# Design review of an antibody Fv against a DUF6894 protein

The target was a DUF6894 domain-containing protein from Bradyrhizobium: MPLYHFDIHHDGGVVIDDDGIDVVDVGAAETLALETLGQAILDDARNRRTGLTKIEVRDDEGRVVASACATVSLERLLLSED

The starting Fv, with its heavy (HC) and light (LC) chains each numbered sequentially, was: VH: QVQLQESGPGLVKPSETLSLTCTVSGFYYLLMHIHWVRQAPGKGLEWLGVIDPQITTEYNTPFTSRLTISVDTSKNQFSLKLSSVTAADTAVYYCARLGTKGSDHWGQGTLVTVSS VL: EIVLTQSPDFQSVTPKEKVTITCRASQSVDDNLHWYQQKPDQSPKLLIKHASTLESGIPSRFSGSGSGTDFTLTINSLEAEDAATYYCQQHESLPVTFGQGTKLEIK

The predicted pose of the binder on its target:
């Protein structure tokens, strides 16, 4: 099974996936990146973190072969009386 | 950094089920293979089993009838259940990421004592 | 199941001496043989991965060699802090197995 690495990018930092995980093909790696992005966005929400989160998929030669990303934003809307 | 933490009751009665959880922080559990290893007091290390992100499990042969390893995706937690315990199951239990190219990560371990 | 047999089971050693621990596998594990150090009441700590690759943060006095079925962990110039139990572990095939351990004590 091919080995892929999933690096996690946030505003202000990156978590490098040194170990990687075996996946059947690049399509499966893309699906796993999307699923991981979902977990990351839930984590962001639980910690009230906004901004860009990106999962970059690298093959065993170090080439970036896919990228999944999302942006979380929160607006406070206040009503005022004048 | 990746951190693993075991938790569960320290005392279990004979014939009951031992139940532990492993909480992952610093990385996403979907990207990890989590192994369970135990060590009886004064004894060596014994591999129990592994679960991968696709919820596929493998168990060491002596435990196939008693052991269940699972993941709760809503809680970011891995679980171990060992049924019908005896004093022989008294051990420190570890959850671990056994790296293939990167580093290992081990929990601190939790002692489970099987006693009446 | 791949059985790993370590030698010796126990060794009392003088500081600054060279220590050699062996691990023999019942069938080939290629280079998927790893060495761990465990001190009392602590989790195992990876020292050497893939037979000979030193883990980051591990002192250079530790080295590993071998492939296939015969492997060696060497501690050049033993220090007092190296008193511990050492395990080999294979991950070539499931189940993952460990050697029975080698306990080193300081004379």

All structures and binding effects described here came from computation, and none was measured.

Candidate 1. In predicted binding, the HC T100N variant was essentially unchanged from the reference, meaning the best design so far and here the starting Fv. In CDR-H3, threonine had hydrogen-bonded to target D19 through both its backbone and its side chain. Asparagine kept only the backbone bond, which suggested that the side-chain bond contributed little. The substitution was not kept.

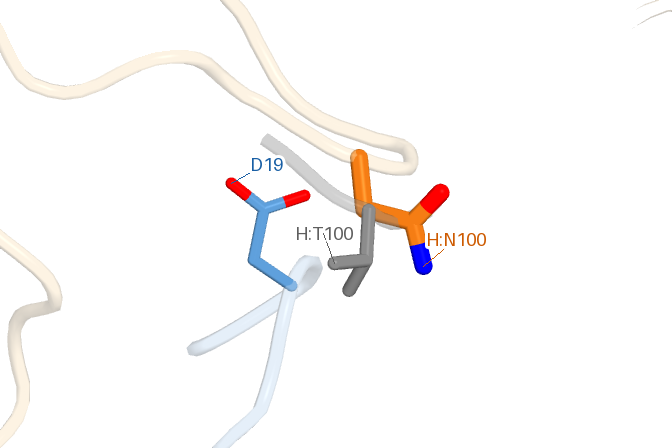
HC T100N beside target D19, with the old side chain in gray, the new one in orange and the target in blue. These views use one predicted model apiece and draw its polar contacts as dashes; the description keeps to bonds found in a majority of the models.

Candidate 2. Versus the reference, the HC P53K variant was predicted to be the weaker binder. Neither residue at this CDR-H2 position touched the target consistently, so the contacts did not explain the loss. Proline restricts the backbone and may have helped to shape the loop. It was retained.

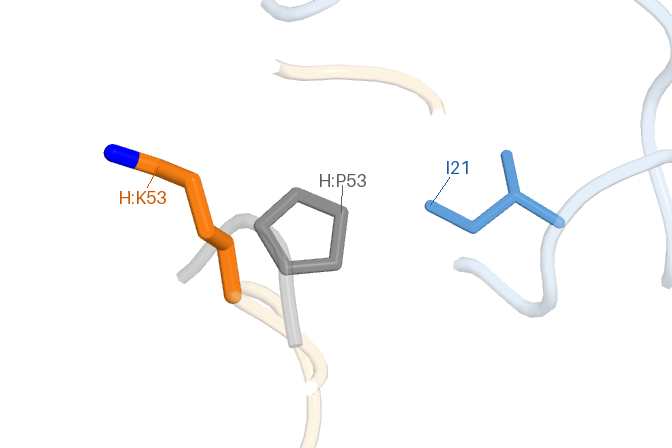
HC P53K, shown with target I21.

Candidate 3. With HC E58N and K101H swapped in, the Fv ended up a far stronger predicted binder. In CDR-H3, histidine preserved the lysine's contact with target L3 and its backbone hydrogen bond to target D19, and also rested against D19. HC position 58, in CDR-H2, had no lasting contact before or after. Elsewhere, HC L30 gained contact with target L32 and T36, framework HC T73 formed a backbone hydrogen bond to target Q39, and HC H33 left target I21. The ring's added packing was a plausible cause, but neither substitution was tried alone. Both were carried into the new reference.

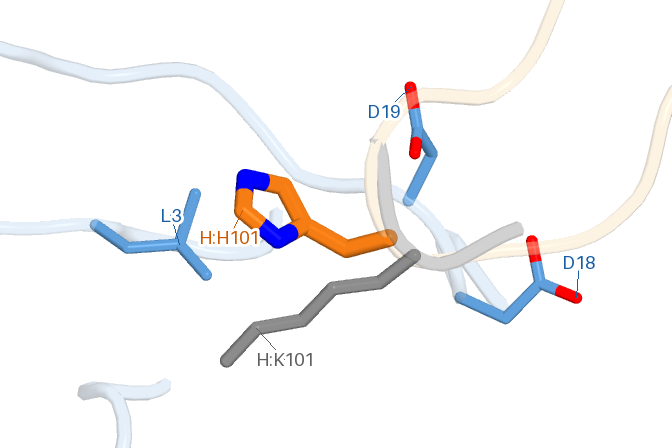
HC K101H, shown with target L3, D18 and D19.

Candidate 4. Carrying HC G99N and T100K, the Fv formed a modelled interaction far weaker than that of the reference. In CDR-H3, position 99 lost its glancing contact with target D19, while the lysine gave up the backbone hydrogen bond to D19 and only grazed target D22. HC R97 gained contacts with target D19 and G20, but HC L30 came away from target L32 and T36. Either substitution could have distorted the loop, and both were dropped.

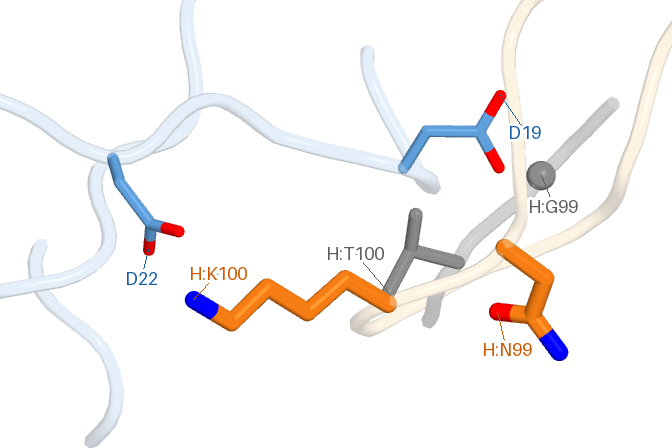
HC G99N and T100K, shown with target D19 and D22.

Candidate 5. For HC F27Y with H101N, the computed verdict was strongly destabilizing for binding. In CDR-H1, tyrosine still lay against target I8 and V15 but lost the phenylalanine's contact with target D17. In CDR-H3, asparagine merely brushed target D18 and D19, without the histidine's packing against target L3 and D19 or its backbone hydrogen bond. With both loops affected, the loss could not be assigned to either substitution. The reference stood.

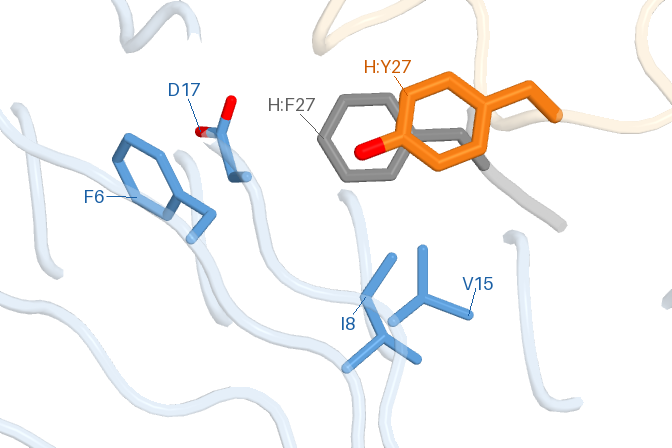
HC F27Y, shown with target F6, I8, V15 and D17.

Candidate 6. In predicted binding, the HC Y28S variant was severely impaired. This CDR-H1 tyrosine had spanned target I8 on a strand and target T36, Q39 and A40 on a helix. Serine offered only a hydrogen bond to Q39, and HC L30 and T73 also lost contacts with the helix. A small polar group apparently could not replace the broad surface of the ring, and tyrosine stayed.

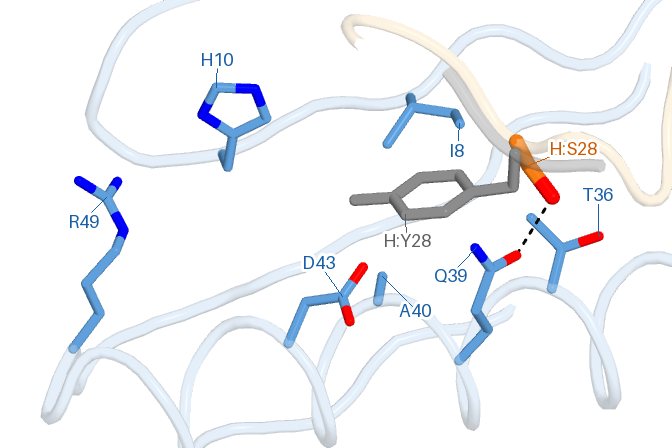
HC Y28S, shown with target residues including I8, T36, Q39 and A40.

Candidate 7. Against the reference, the variant with HC Y28A and G102R was expected to bind far more weakly. It could not be placed reliably on the target, so its contacts were unknown. Alanine removed the ring that had bridged the target's strand and helix, and arginine added bulk in CDR-H3 where the glycine backbone had bonded to target D19. Either might have been enough to cause the loss, and neither was kept.

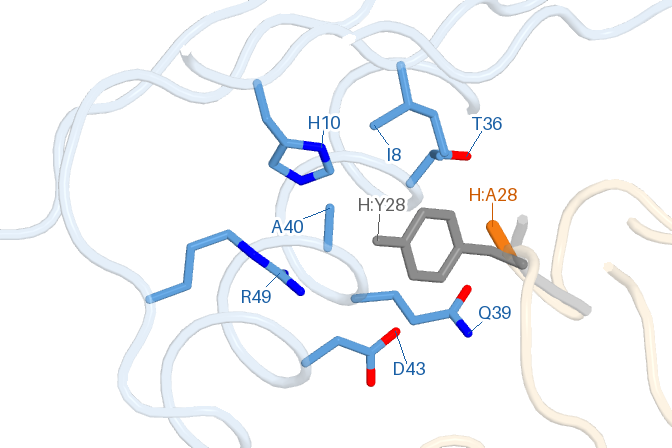
HC Y28A, shown with target residues including I8, T36, Q39 and A40.

Candidate 8. Once HC F27H was swapped in, the Fv ended up a much weaker binder in the prediction. Histidine held the contacts with target I8 and D17 but not V15, and HC T73 lost its backbone bond to target Q39. The smaller, more polar ring probably suited the nonpolar side chains of these target strands less well. Phenylalanine was retained.

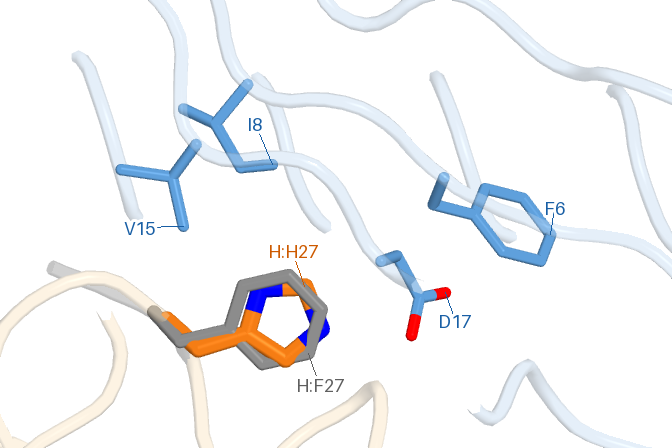
HC F27H, shown with target F6, I8, V15 and D17.

Candidate 9. With HC L31Q, the computed interaction fell far short of that of the reference. This CDR-H1 leucine had nestled among target F6, L32 and T36. Glutamine hydrogen-bonded to the backbone of target F6 and touched target I8 and T36, but the packing against F6 and L32 disappeared, and HC F27 lost its contact with I8. The new bond probably did not repay the cost of burying an amide in a hydrophobic patch. Leucine stayed.

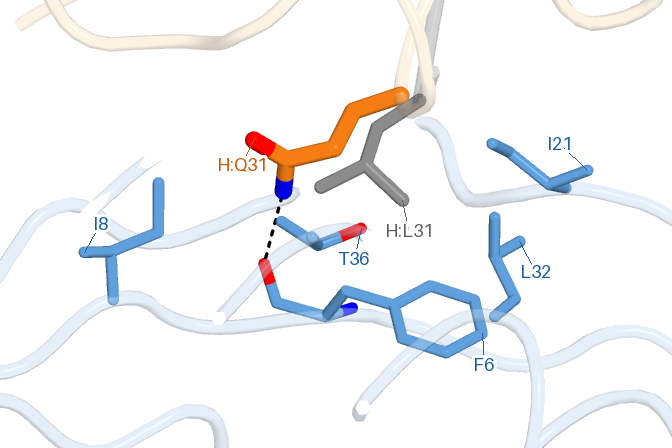
HC L31Q, shown with target F6, I8, I21, L32 and T36.

Candidate 10. The change was HC L31F with H101N, and the prediction was a large destabilization of binding. No dependable model of the complex emerged, leaving no new contacts to compare. Phenylalanine may have been too bulky for the leucine's place among target F6, L32 and T36. However, H101N removed the ring beside target L3 and D19 and had also accompanied the loss in candidate 5, so it could have been responsible. Both were discarded.

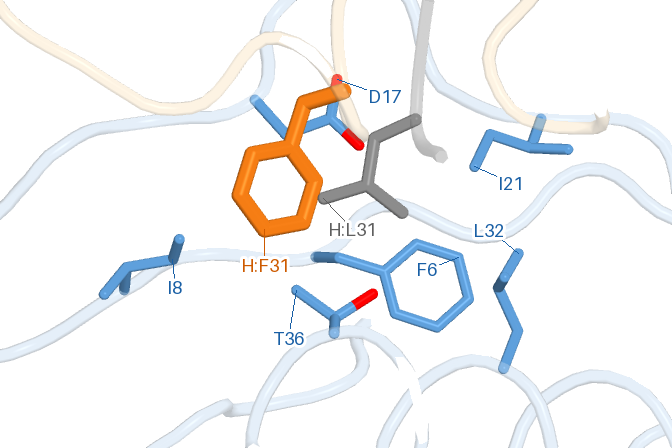
HC L31F, shown with target residues including F6, L32 and T36.

Candidate 11. In predicted binding, the HC H33Y variant was improved. Neither histidine nor tyrosine at this CDR-H1 position held a persistent target contact, although nearby HC L30 shifted from target T36 to Q39. Direct contacts therefore did not account for the gain, and the larger ring may instead have helped to position the loop. This candidate became the reference, adding H33Y to E58N and K101H.

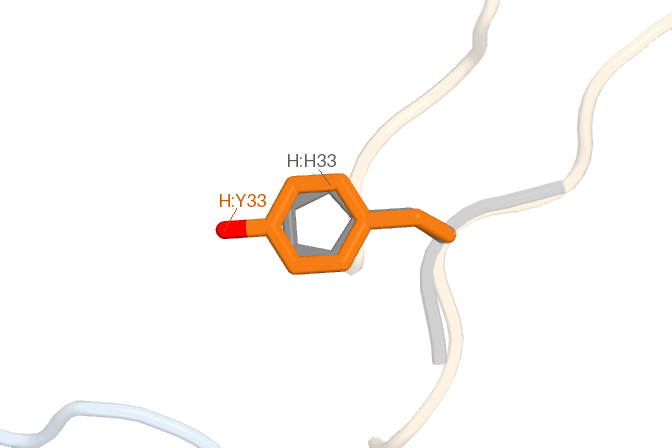
HC H33Y, with no target residue near enough to be drawn.

Candidate 12. Compared with the new reference, the HC G102S variant was modelled as by far the weaker binder. Serine kept the backbone hydrogen bond to target D19, touched target D18, and added hydrogen bonds to both. Meanwhile, HC S103 lost its backbone bond to D18, and HC Y28 traded contact with target T36 for a hydrogen bond to target D43. The added local bonds may have come at the expense of a loop shape that glycine adopts more easily. Glycine was retained.

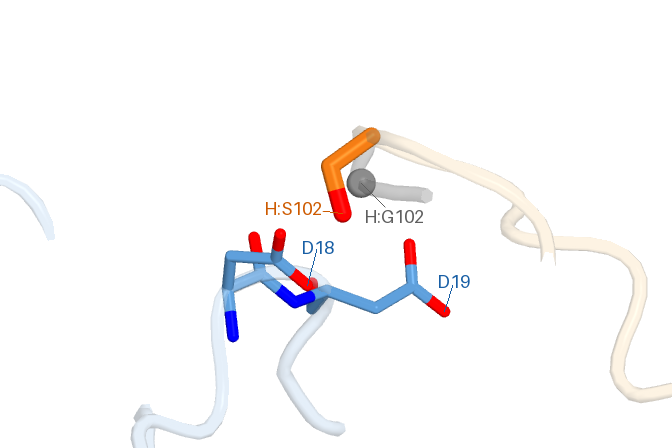
HC G102S, shown with target D18 and D19.

Candidate 13. Swapping in HC F27K and Y29L left the Fv with far weaker predicted binding. Lysine replaced the ring's packing against target I8 and D17 with salt bridges to target D17 and D19, while HC R97 lost its own salt bridge to D17. Leucine made a backbone hydrogen bond to target Q39, against which the tyrosine had rested. The lysine may have competed with HC R97 while leaving nonpolar surface uncovered, though its effect was not isolated. Neither substitution was kept.

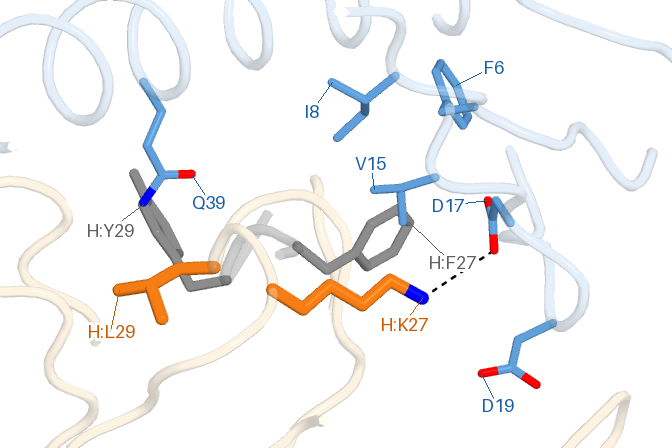
HC F27K and Y29L, shown with target residues including I8, D17, D19 and Q39.

Candidate 14. Carrying HC Y29V and I34S in CDR-H1, the Fv formed a predicted interaction that roughly matched that of the reference. Valine only skimmed target Q39, where tyrosine had packed, and HC position 34 had no regular contact in either form. HC F27 gained target V15 and HC Y33 reached target I21 and the D22 backbone, while HC L30 lost target L32 and Q39. These shifts may have balanced out, and the ring at HC position 29 appeared dispensable. The reference was unchanged.

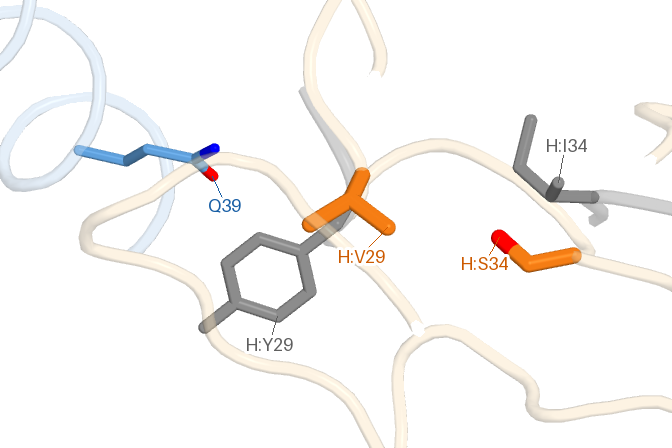
HC Y29V and I34S, shown with target Q39.

Candidate 15. For HC F27G with Y28W, the computed verdict was a large loss of binding. Glycine gave up the contacts with target I8 and D17. Tryptophan still met target I8, A40 and D43 but lost the tyrosine's contacts with target T36 and Q39. A larger ring apparently did not compensate for a missing neighbour, although tryptophan was never assessed alone. The pair was dropped.

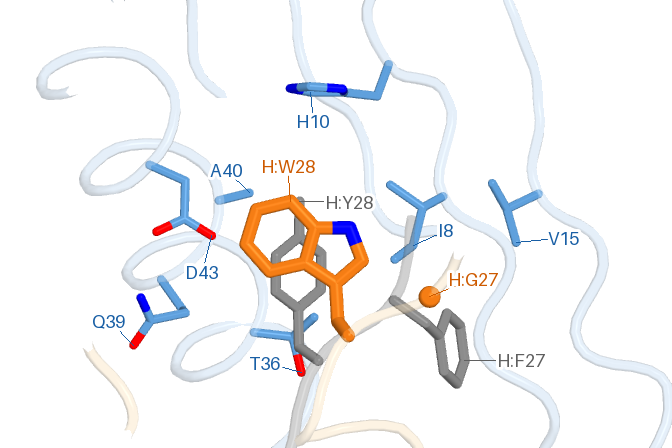
HC F27G and Y28W, shown with target residues including I8, V15, T36, Q39, A40 and D43.

Candidate 16. In modelled binding, the HC G102H variant was greatly impaired. The glycine's backbone hydrogen bond to target D19 gave way to a marginal contact, and neighbouring HC H101 stopped packing against D19. New contacts from HC F27 and Y33 did not offset the loss. Together with the serine result, this suggested that the CDR-H3 turn needed the small size or backbone freedom of glycine, which stayed.

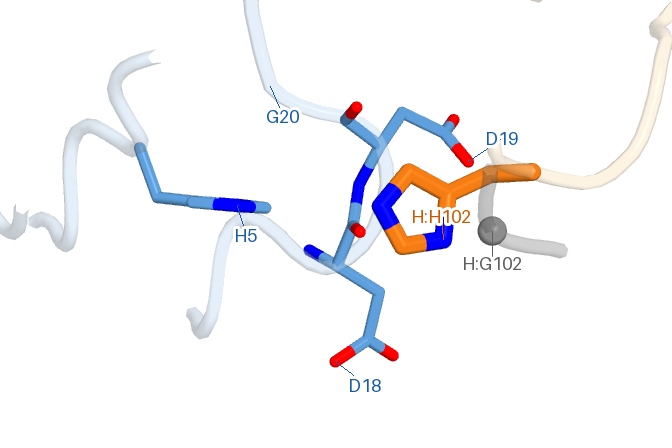
HC G102H, shown with target H5, D18, D19 and G20.

Candidate 17. Versus the reference, the HC S103D variant was predicted to be much the weaker binder. This CDR-H3 serine had hydrogen-bonded to target D18 through its backbone and its hydroxyl. The variant's placement was too uncertain to yield contacts, but repulsion between the new carboxylate and target D17, D18 and D19 was a reasonable inference. Serine was retained.

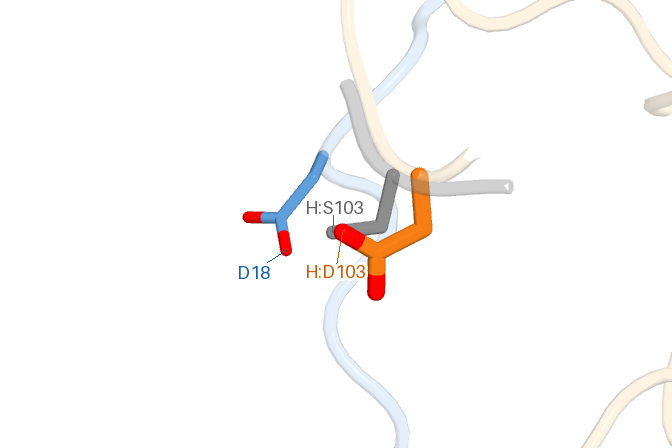
HC S103D, shown with target D18.

The best design overall was candidate 11, which carried HC H33Y, E58N and K101H with the LC unchanged: VH: QVQLQESGPGLVKPSETLSLTCTVSGFYYLLMYIHWVRQAPGKGLEWLGVIDPQITTNYNTPFTSRLTISVDTSKNQFSLKLSSVTAADTAVYYCARLGTHGSDHWGQGTLVTVSS VL: EIVLTQSPDFQSVTPKEKVTITCRASQSVDDNLHWYQQKPDQSPKLLIKHASTLESGIPSRFSGSGSGTDFTLTINSLEAEDAATYYCQQHESLPVTFGQGTKLEIK

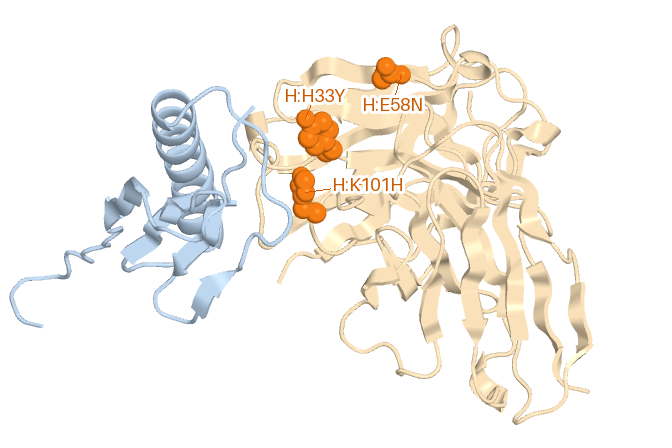
The final complex, with the target in pale blue, the binder in pale orange and the side chains that differ from the start as orange spheres.

This design was predicted to bind far better than the starting Fv, through an HC interface modelled with moderate confidence. On the target's strands and helix, the predictions favored aromatic and nonpolar side chains from CDR-H1. HC F27 lay against target I8 and D17, HC Y28 reached from target I8 to the helix between T36 and D43, and HC L31 sat among target F6, L32 and T36, with HC L30 alongside on the helix. The single substitutions HC F27H, Y28S and L31Q were all costly, whereas HC position 29 accepted valine when paired with I34S.

At the target's acidic D17 to D19 loop, the predictions favored a salt bridge from HC R97 and backbone hydrogen bonds from HC positions 100 to 103. The preferred CDR-H3 had glycine at 102, a neutral serine at 103 and histidine at 101, whose contribution was never separated from that of HC E58N. HC position 100 accepted asparagine in the starting design, with the backbone bond intact. Tyrosine at HC 33 and proline at HC 53 were also favored, possibly for their effect on loop shape. The predictions argued against adding a side chain at HC 102, placing negative charge beside target D18, or trading the packing of HC F27, Y28 and L31 for hydrogen bonds or salt bridges.